Designing a minibinder against an Arcobacter nucleotidyl transferase domain

A phenylalanine juts from a helix of the target, a polymerase nucleotidyl transferase domain-containing protein from an unclassified Arcobacter, and three helices of a 91-residue minibinder gather around its ring. Nearby lie another phenylalanine and several aspartates. All structures and binding effects described here are computed, not measured.

Target sequence: MEKELLNKIKIEKQKLLEDGFKIIGVFGSYATNTQTKDSDIDLLYDIEPTFVKKYAGFEAFSRLSEIKESLQKSLNLKVDISTIDNNSTTFKKYALKDVVYV

Starting binder: NNFMSAREKFLYRMIERMLEGKKEKVIANINHIFKLMEPEEALETLEELYNGAQKVIDKFFPESKRKKAKKLLKEVYEKALDFIKEMIANQ

Predicted structure:
Amino acid sequence: MEKELLNKIKIEKQKLLEDGFKIIGVFGSYATNTQTKDSDIDLLYDIEPTFVKKYAGFEAFSRLSEIKESLQKSLNLKVDISTIDNNSTTFKKYALKDVVYV
Amino acid sequence: NNFMSAREKFLYRMIERMLEGKKEKVIANINHIFKLMEPEEALETLEELYNGAQKVIDKFFPESKRKKAKKLLKEVYEKALDFIKEMIANQ
Repeated sequence: MEKELLNKIKIEKQKLLEDGFKIIGVFGSYATNTQTKDSDIDLLYDIEPTFVKKYAGFEAFSRLSEIKESLQKSLNLKVDISTIDNNSTTFKKYALKDVVYV
Repeated sequence: NNFMSAREKFLYRMIERMLEGKKEKVIANINHIFKLMEPEEALETLEELYNGAQKVIDKFFPESKRKKAKKLLKEVYEKALDFIKEMIANQ
């Protein structure tokens, strides 16, 4: 994965920690260098209990959407965010196998 | 005038992902938020999500997609409700 993109993601990770939102890493096509021009960058995230204290009720979901939009602007890429808290066997096999941690 | 609020943008994108075959990712994302809430708040928020998403489907999606979107939304709602009920049972 391109070093400049990884550094941008690390910067965004630090900014978002104040919200209790943690970018864990990159998975999918960008992690395996198989991306095309039309590929989303797949970001794996975790959240802290403070996130839902700061953004109560439905506001938590609205904030996730705002974070996704902000990341798209900052990275100049289409972004998809996925929680690390996913017990799907398909997700674990696909996502966790090739994670580029940040 | 189809300007979307921040709430409507989240719901619209959630529905798009369901229609793209990403229902399990949608469920995982919303349940991660719910598990950090008090169960009563999670129930109230889930009802808000369900009712709001129904309105977003009717307002912003073409008629040809509405039946499938509502079916998928009901499935997501039921899975999330089951998750919250398990949170309560495990208190």

The central ring is target Phe61, and its neighbour is Phe58. Every mutation is made in the binder, and each design is built on and compared with the reference, the best design so far, initially the starting binder.

The first design puts glutamate in place of Asn29, phenylalanine in place of Ile33 and isoleucine in place of Thr45. Asn29 hydrogen-bonds to target Tyr45 and the Thr83 backbone, Ile33 sits in a hydrophobic patch around target Ile47 and Phe61, and Thr45 rests on target Gly57, Phe58 and Phe61. What this variant does to predicted binding is reduce it sharply. Glu29 makes neither hydrogen bond and Ile45 leaves both rings, while Phe33 stays in the patch. Either loss, or the added bulk, could be responsible.

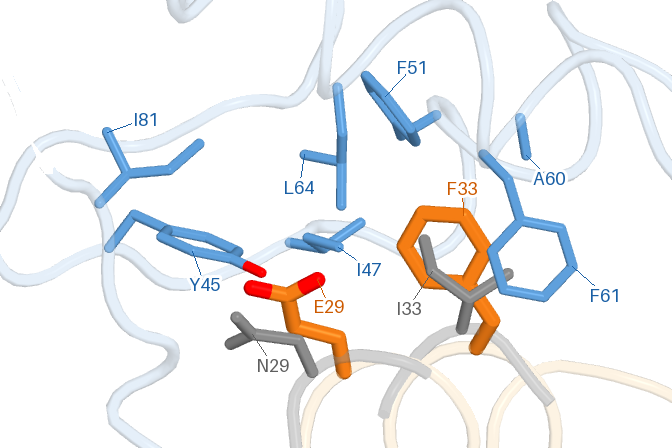
Phenylalanine in place of Ile33 and glutamate in place of Asn29 near target Tyr45, Ile47 and Phe61, with old side chains gray, new ones orange and target residues blue. Here and below, any dashes link polar atoms that lie close in one sampled model; the text goes by what most predictions agree on, which may be fewer bonds.

Next come isoleucine in place of Arg17, glutamate in place of Leu36 and lysine in place of Glu41. The old residues respectively pair with target Asp80, cover target Ile47, Pro49 and Val52, and hydrogen-bond to the target's Gly57 backbone. The design is a predicted regression from the reference. That salt bridge, the hydrogen bond and the Pro49 contact disappear, and Glu36 lays a charge against nonpolar side chains, which is probably costly.

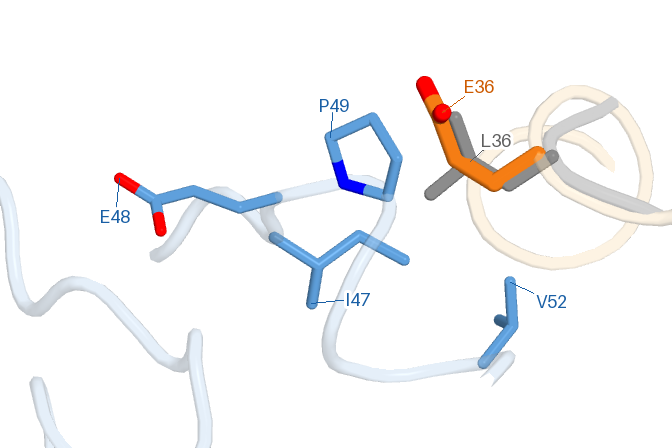
Glutamate in place of Leu36, with target Ile47, Pro49 and Val52.

Tryptophan in place of Phe34 enlarges a second-helix ring that meets target Phe61. This binder is predicted to hold the target more loosely. Trp34 still meets Phe61, so the contacts do not explain the decline; the larger indole may fit less comfortably.

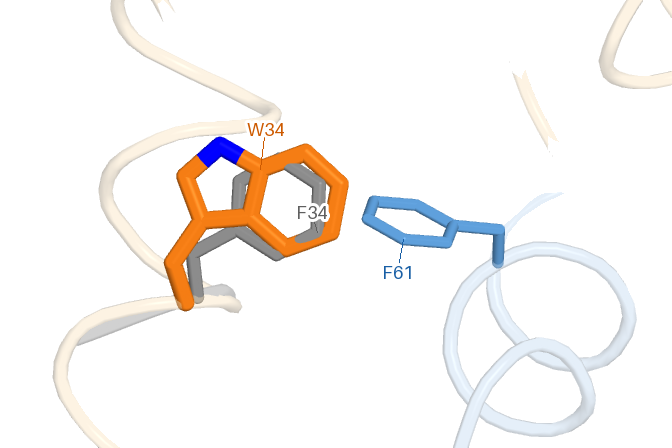
Tryptophan in place of Phe34, beside target Phe61.

Another design combines tyrosine in place of Ala28, methionine in place of Ile30 and valine in place of Glu41, residues that contact target Asn86, Phe61 and Gly57 respectively. When these enter the reference, predicted binding declines. Met30 keeps its partner, but Tyr28 shifts to target Asp85, Val41 only grazes Gly57, and binder Asn29 loses its hydrogen bonds. The bulky tyrosine may nudge the second helix out of position.

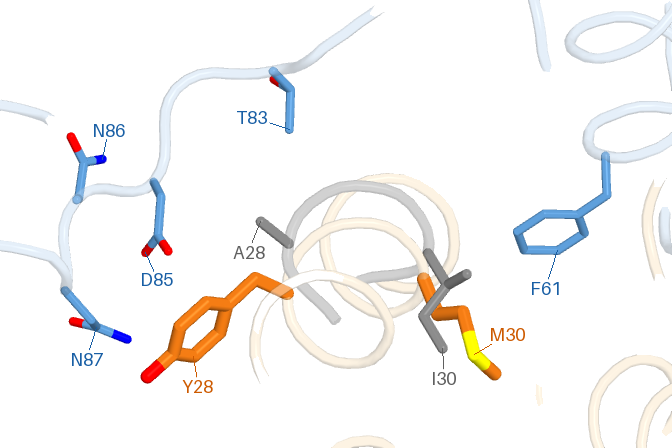
Tyrosine in place of Ala28 and methionine in place of Ile30, with target Phe61, Asp85 and Asn86.

Valine in place of Ile33 trims a side chain that touches target Ile47, Phe51, Val52, Ala60, Phe61 and Leu64. This does essentially nothing to predicted binding, and the reference stays. Val33 reaches only Ile47 and Phe61, and binder Asn29 loses its bond to target Tyr45. Filling the whole patch is apparently unnecessary.

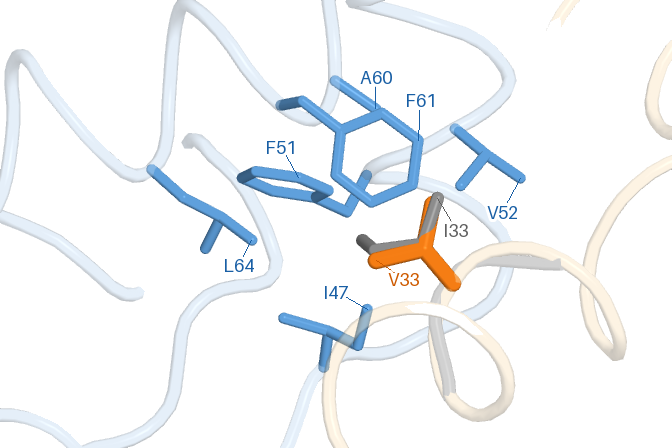
Valine in place of Ile33, among target Ile47, Phe51, Phe61 and Leu64.

The following design has leucine in place of Lys9, arginine in place of Phe10 and isoleucine in place of Leu36. Lys9 skims target Ser65, Phe10 lies against target Phe58 and Phe61, and Leu36 covers the surface around target Pro49. The computed result is a large step back. Leu9 has no lasting partner, Ile36 misses Pro49, and Arg10 leaves the rings to bond with target Glu66 and the Ser62 backbone. The new polar contacts seem a poor exchange for hydrophobic burial.

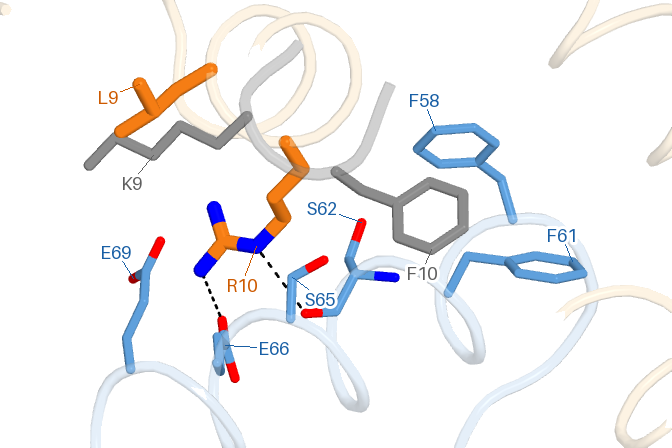
Arginine in place of Phe10 and leucine in place of Lys9, with target Phe58, Phe61, Ser62 and Glu66.

Leucine in place of Phe10, beside the target's rings, now joins glutamate in place of the hydrogen-bonding Asn29 and phenylalanine in place of Ile33 in the hydrophobic patch. This binder is expected to bind far more loosely. Leu10 retains both rings and Phe33 stays in the patch, but Glu29 again lacks the hydrogen bonds, resting on target Leu64. Suspicion falls on the pair shared with the first design, without distinguishing between them.

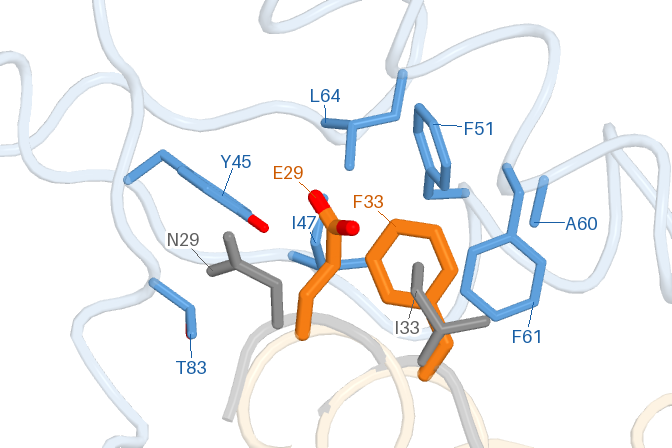
Phenylalanine in place of Ile33 and glutamate in place of Asn29, with target Tyr45, Phe61, Leu64 and Thr83.

Consider next alanine in place of Arg7, valine in place of Ile30 and phenylalanine in place of the loop residue Met37. The originals touch target Phe58, Phe61 and Gly57 respectively. With these mutations introduced, modelled binding falls steeply. Those contacts survive, and Phe37 adds target Val52 and Ala60, but binder Ile33 loses Ala60 and binder His32 loses target Asp46. The new ring may crowd its neighbours.

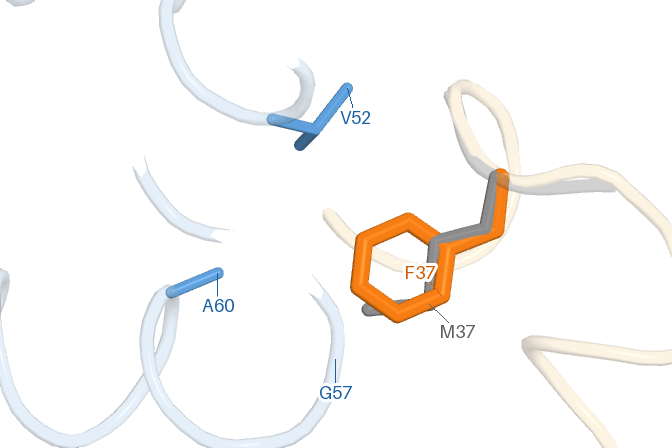
Phenylalanine in place of Met37, with target Val52, Gly57 and Ala60.

Aspartate in place of Glu24 shortens a second-helix residue that only brushes target Asn86. The effect on predicted binding is negligible, and the mutation is not kept. Asp24 remains at the fringe, near target Asn86 and Ser88, where a change that preserves charge presumably matters little.

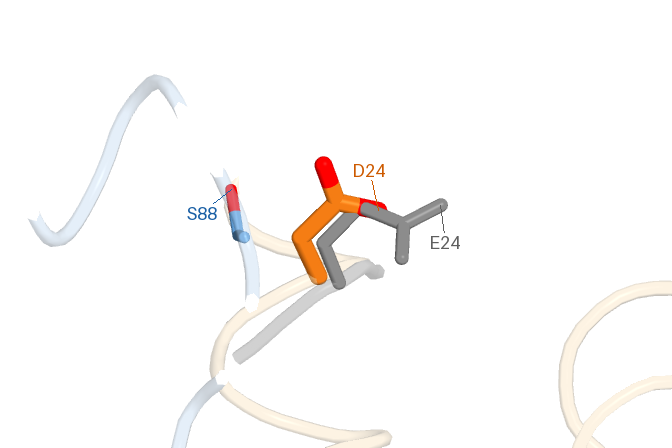
Aspartate in place of Glu24, near target Ser88.

Histidine in place of Arg7, glutamate in place of Phe34 and phenylalanine in place of Glu48 come together. Arg7 and Glu48 both lean on target Phe58, and Phe34 on target Phe61. The prediction is a large regression from the reference. His7 and Phe48 keep their partner, whereas Glu34 hardly reaches Phe61. Replacing an aromatic contact with a carboxylate is a plausible cause, though it is not isolated.

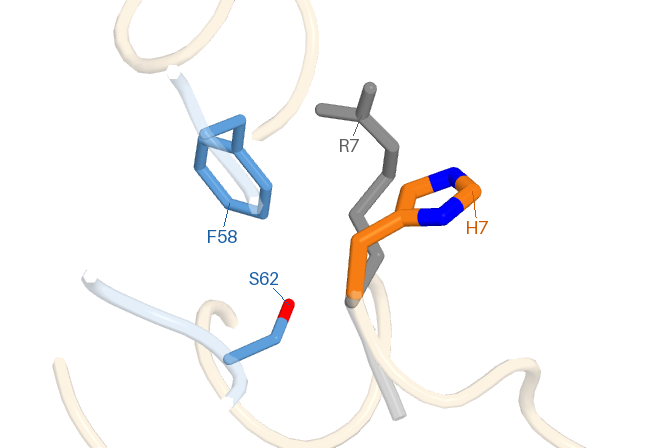
Histidine in place of Arg7, with target Phe58 and Ser62.

Glutamate in place of His32 alters a second-helix residue that hydrogen-bonds to target Thr83 and nestles against target Asp46, Ile47 and Asp85. The binder is predicted to hold the target much more loosely. Glu32 still touches Thr83 and bonds to target Asn86, but leaves the other partners, and binder Asn29 loses its bond to target Tyr45. Repulsion from the two aspartates is the likely reason.

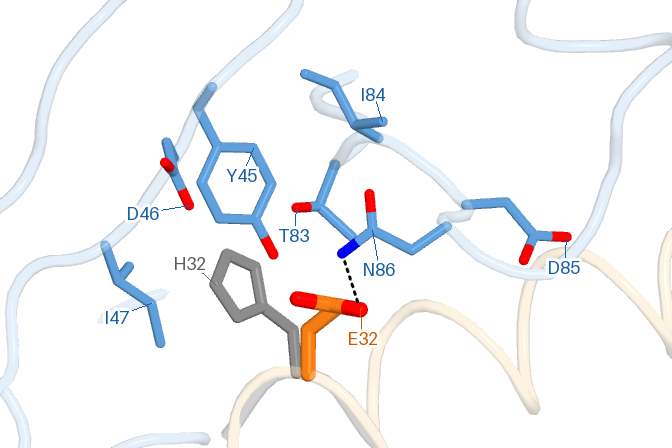
Glutamate in place of His32, with target Asp46, Thr83, Asp85 and Asn86.

The next design carries phenylalanine in place of Leu11, phenylalanine in place of Lys35 and alanine in place of Leu36. Leu11 touches target Phe58, Lys35 pairs with target Asp85, and Leu36 spans target Ile47, Pro49 and Val52. When all three are introduced, predicted binding drops sharply. Phe11 keeps its contact, but Phe35 finds no stable partner and Ala36 reaches only Val52. The lost salt bridge and the thinner packing may both contribute.

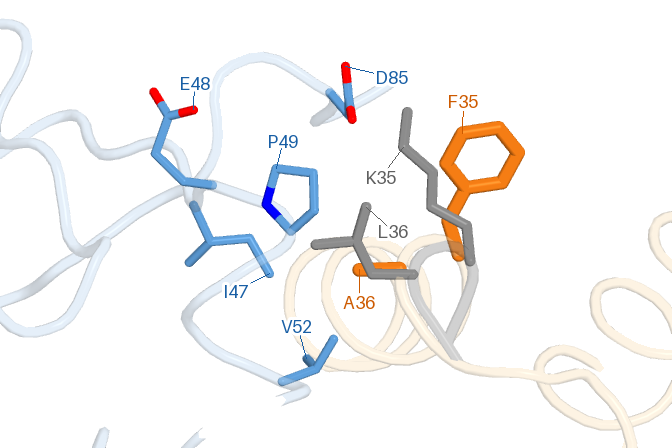
Alanine in place of Leu36 and phenylalanine in place of Lys35, with target Ile47, Pro49, Val52 and Asp85.

Now take lysine in place of Arg17, arginine in place of His32 and valine in place of Ile33. Arg17 pairs with target Asp80, His32 lies by target Asp46 and Asp85, and Ile33 occupies the hydrophobic patch. What this variant does to predicted binding is improve it, and it becomes the reference with all three mutations. Lys17 keeps its salt bridge, Val33 touches only target Phe61, and binder Lys25 gains target Asp80 and Ser82. Arg32 forms salt bridges to Asp46 and Asp85 and hydrogen-bonds to the target's Ile47 backbone. Charge complementarity there would fit the glutamate result, but arginine is not tested alone.

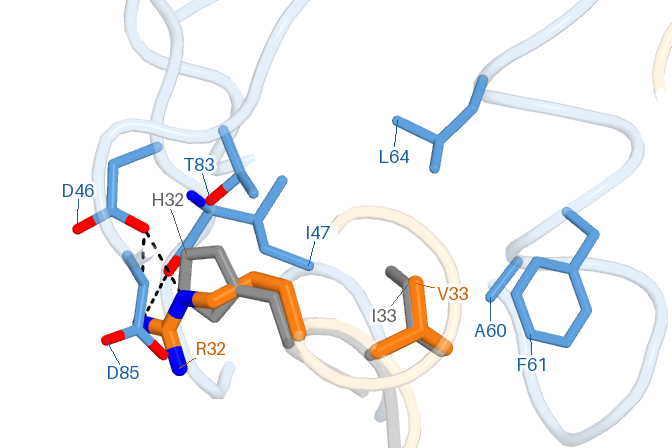
Arginine in place of His32 and valine in place of Ile33, with target Asp46, Ile47, Phe61 and Asp85.

On this reference, isoleucine in place of Arg7 changes a first-helix contact with target Phe58. The design shows no appreciable predicted change and is set aside. Ile7 reaches target Phe61 as well, and binder Arg13 pairs with target Asp40 and Asp80, but binder Leu11 and Thr45 lose Phe58. Gains and losses may cancel.

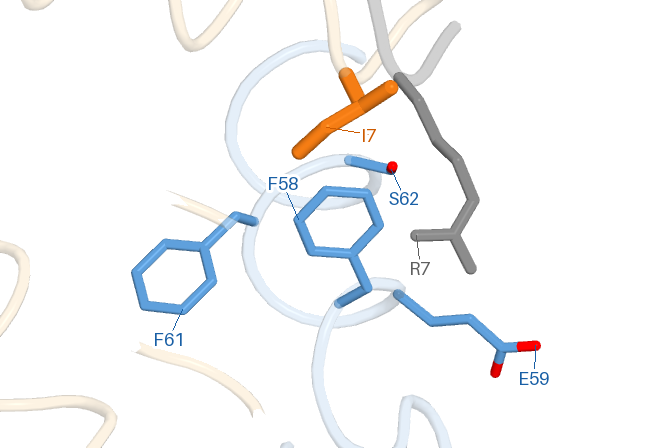
Isoleucine in place of Arg7, with target Phe58 and Phe61.

Isoleucine in place of Ala6, leucine in place of Phe10 and methionine in place of Lys25 follow. Ala6 grazes target Ser62 and Glu66, Phe10 meets target Phe58, Phe61 and Ser65, and Lys25 pairs with target Asp80. This binder is expected to bind much like the reference, which is retained. Ile6 makes no lasting contact and Met25 gives up the salt bridge, while Leu10 preserves the ring's contacts. Leucine seems adequate here, and the Lys25 bridge dispensable.

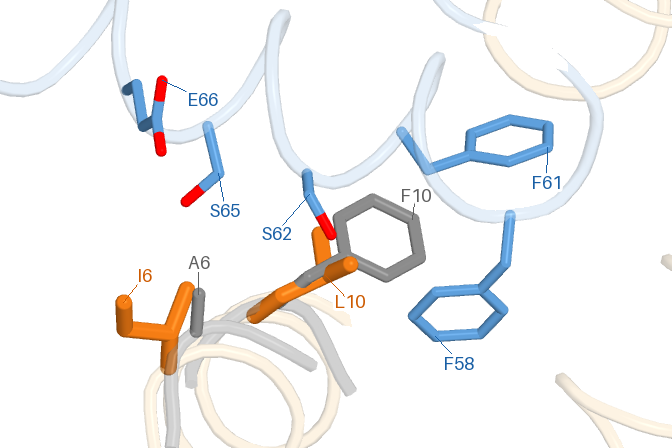
Leucine in place of Phe10 and isoleucine in place of Ala6, with target Phe58, Phe61, Ser62 and Ser65.

Leucine in place of Ala28 adds bulk where the second helix meets target loop residue Asn86. When it is introduced, predicted binding declines. Leu28 touches target Asp85 as well as Asn86, so more contact need not help. As the earlier tyrosine also suggests, this polar loop probably accommodates a small neighbour best.

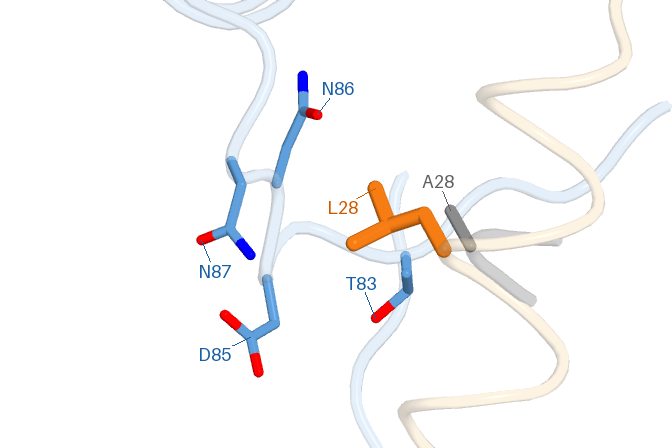
Leucine in place of Ala28, with target Asp85, Asn86 and Asn87.

Aspartate in place of Asn29 adds a charge to a residue that hydrogen-bonds to target Tyr45 and the backbone of target Ile81 and Thr83. Its effect on predicted binding is to improve it, and this design becomes the reference. Asp29 keeps the Tyr45 and Thr83 bonds, while binder Arg13 pairs with target Asp40 and binder Glu24 bonds to target Ser88. A carboxylate may accept stronger hydrogen bonds than an amide, provided it has the same reach; the longer glutamate made neither bond in earlier designs.

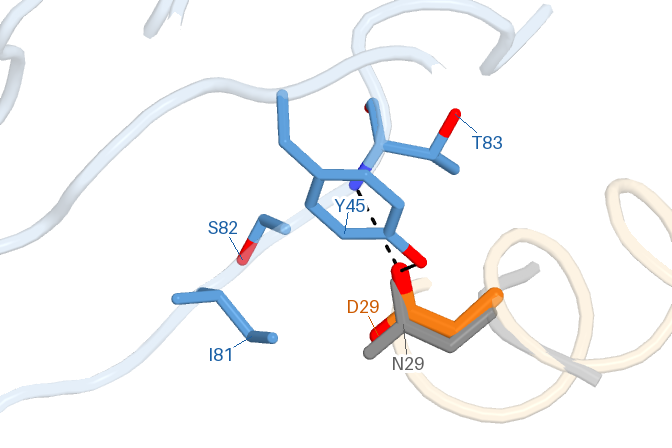
Aspartate in place of Asn29, with target Tyr45, Ile81 and Thr83.

A further design has glutamate in place of Arg7, isoleucine in place of Thr45 and alanine in place of Glu48, all positions that touch target Phe58. It is a predicted regression from the reference. Glu7 and Ile45 keep their partners, but Ala48 falls short of the target, and the newly gained bonds of binder Arg13 and Glu24 vanish. These losses may explain the decline, though no single mutation can be blamed.

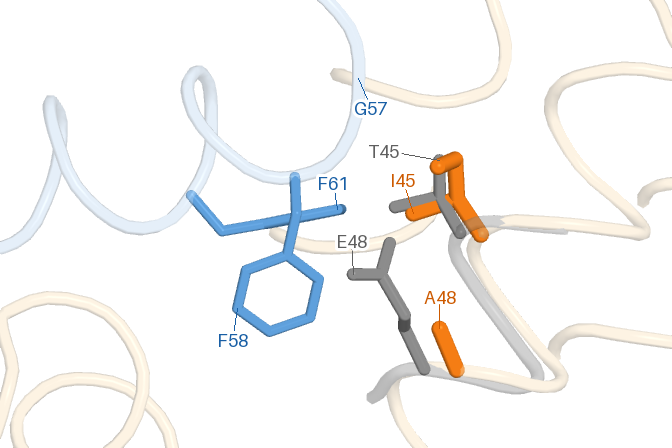
Isoleucine in place of Thr45 and alanine in place of Glu48, with target Gly57, Phe58 and Phe61.

The best design overall therefore has lysine in place of Arg17, aspartate in place of Asn29, arginine in place of His32 and valine in place of Ile33. It is predicted to bind far better than the starting binder, with a confidently modelled interface.

Final binder: NNFMSAREKFLYRMIEKMLEGKKEKVIADINRVFKLMEPEEALETLEELYNGAQKVIDKFFPESKRKKAKKLLKEVYEKALDFIKEMIANQ

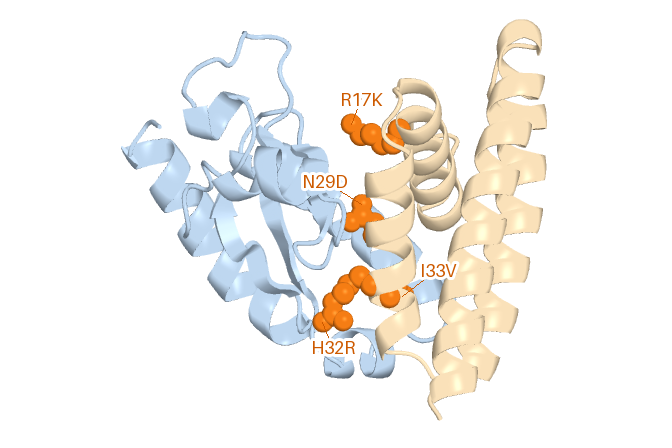
The whole final complex, with the target pale blue, the binder pale orange and the side chains that differ from the start as orange spheres.

Against this target, the predictions favor a hydrophobic cover for target Phe58 and Phe61, joined to well-matched polar contacts from the binder's second helix. Binder positions 10, 11, 30, 33, 34, 45 and 49 supply much of the cover, with phenylalanine preferred at 34, valine sufficient at 33 and leucine apparently tolerated at 10. Binder Leu36 extends it to target Pro49, which no tested replacement reaches. On the polar side, the favored binder has aspartate at 29 for target Tyr45 and Thr83, arginine at 32 between target Asp46 and Asp85, and positive residues at 17 and 35 facing target Asp80 and Asp85.

Single mutations argue against glutamate at binder position 32, a bulky residue at 28 and tryptophan at 34. Combined mutations warn, less specifically, against charges at binder positions 10, 34 and 36, and against pairing glutamate at 29 with phenylalanine at 33.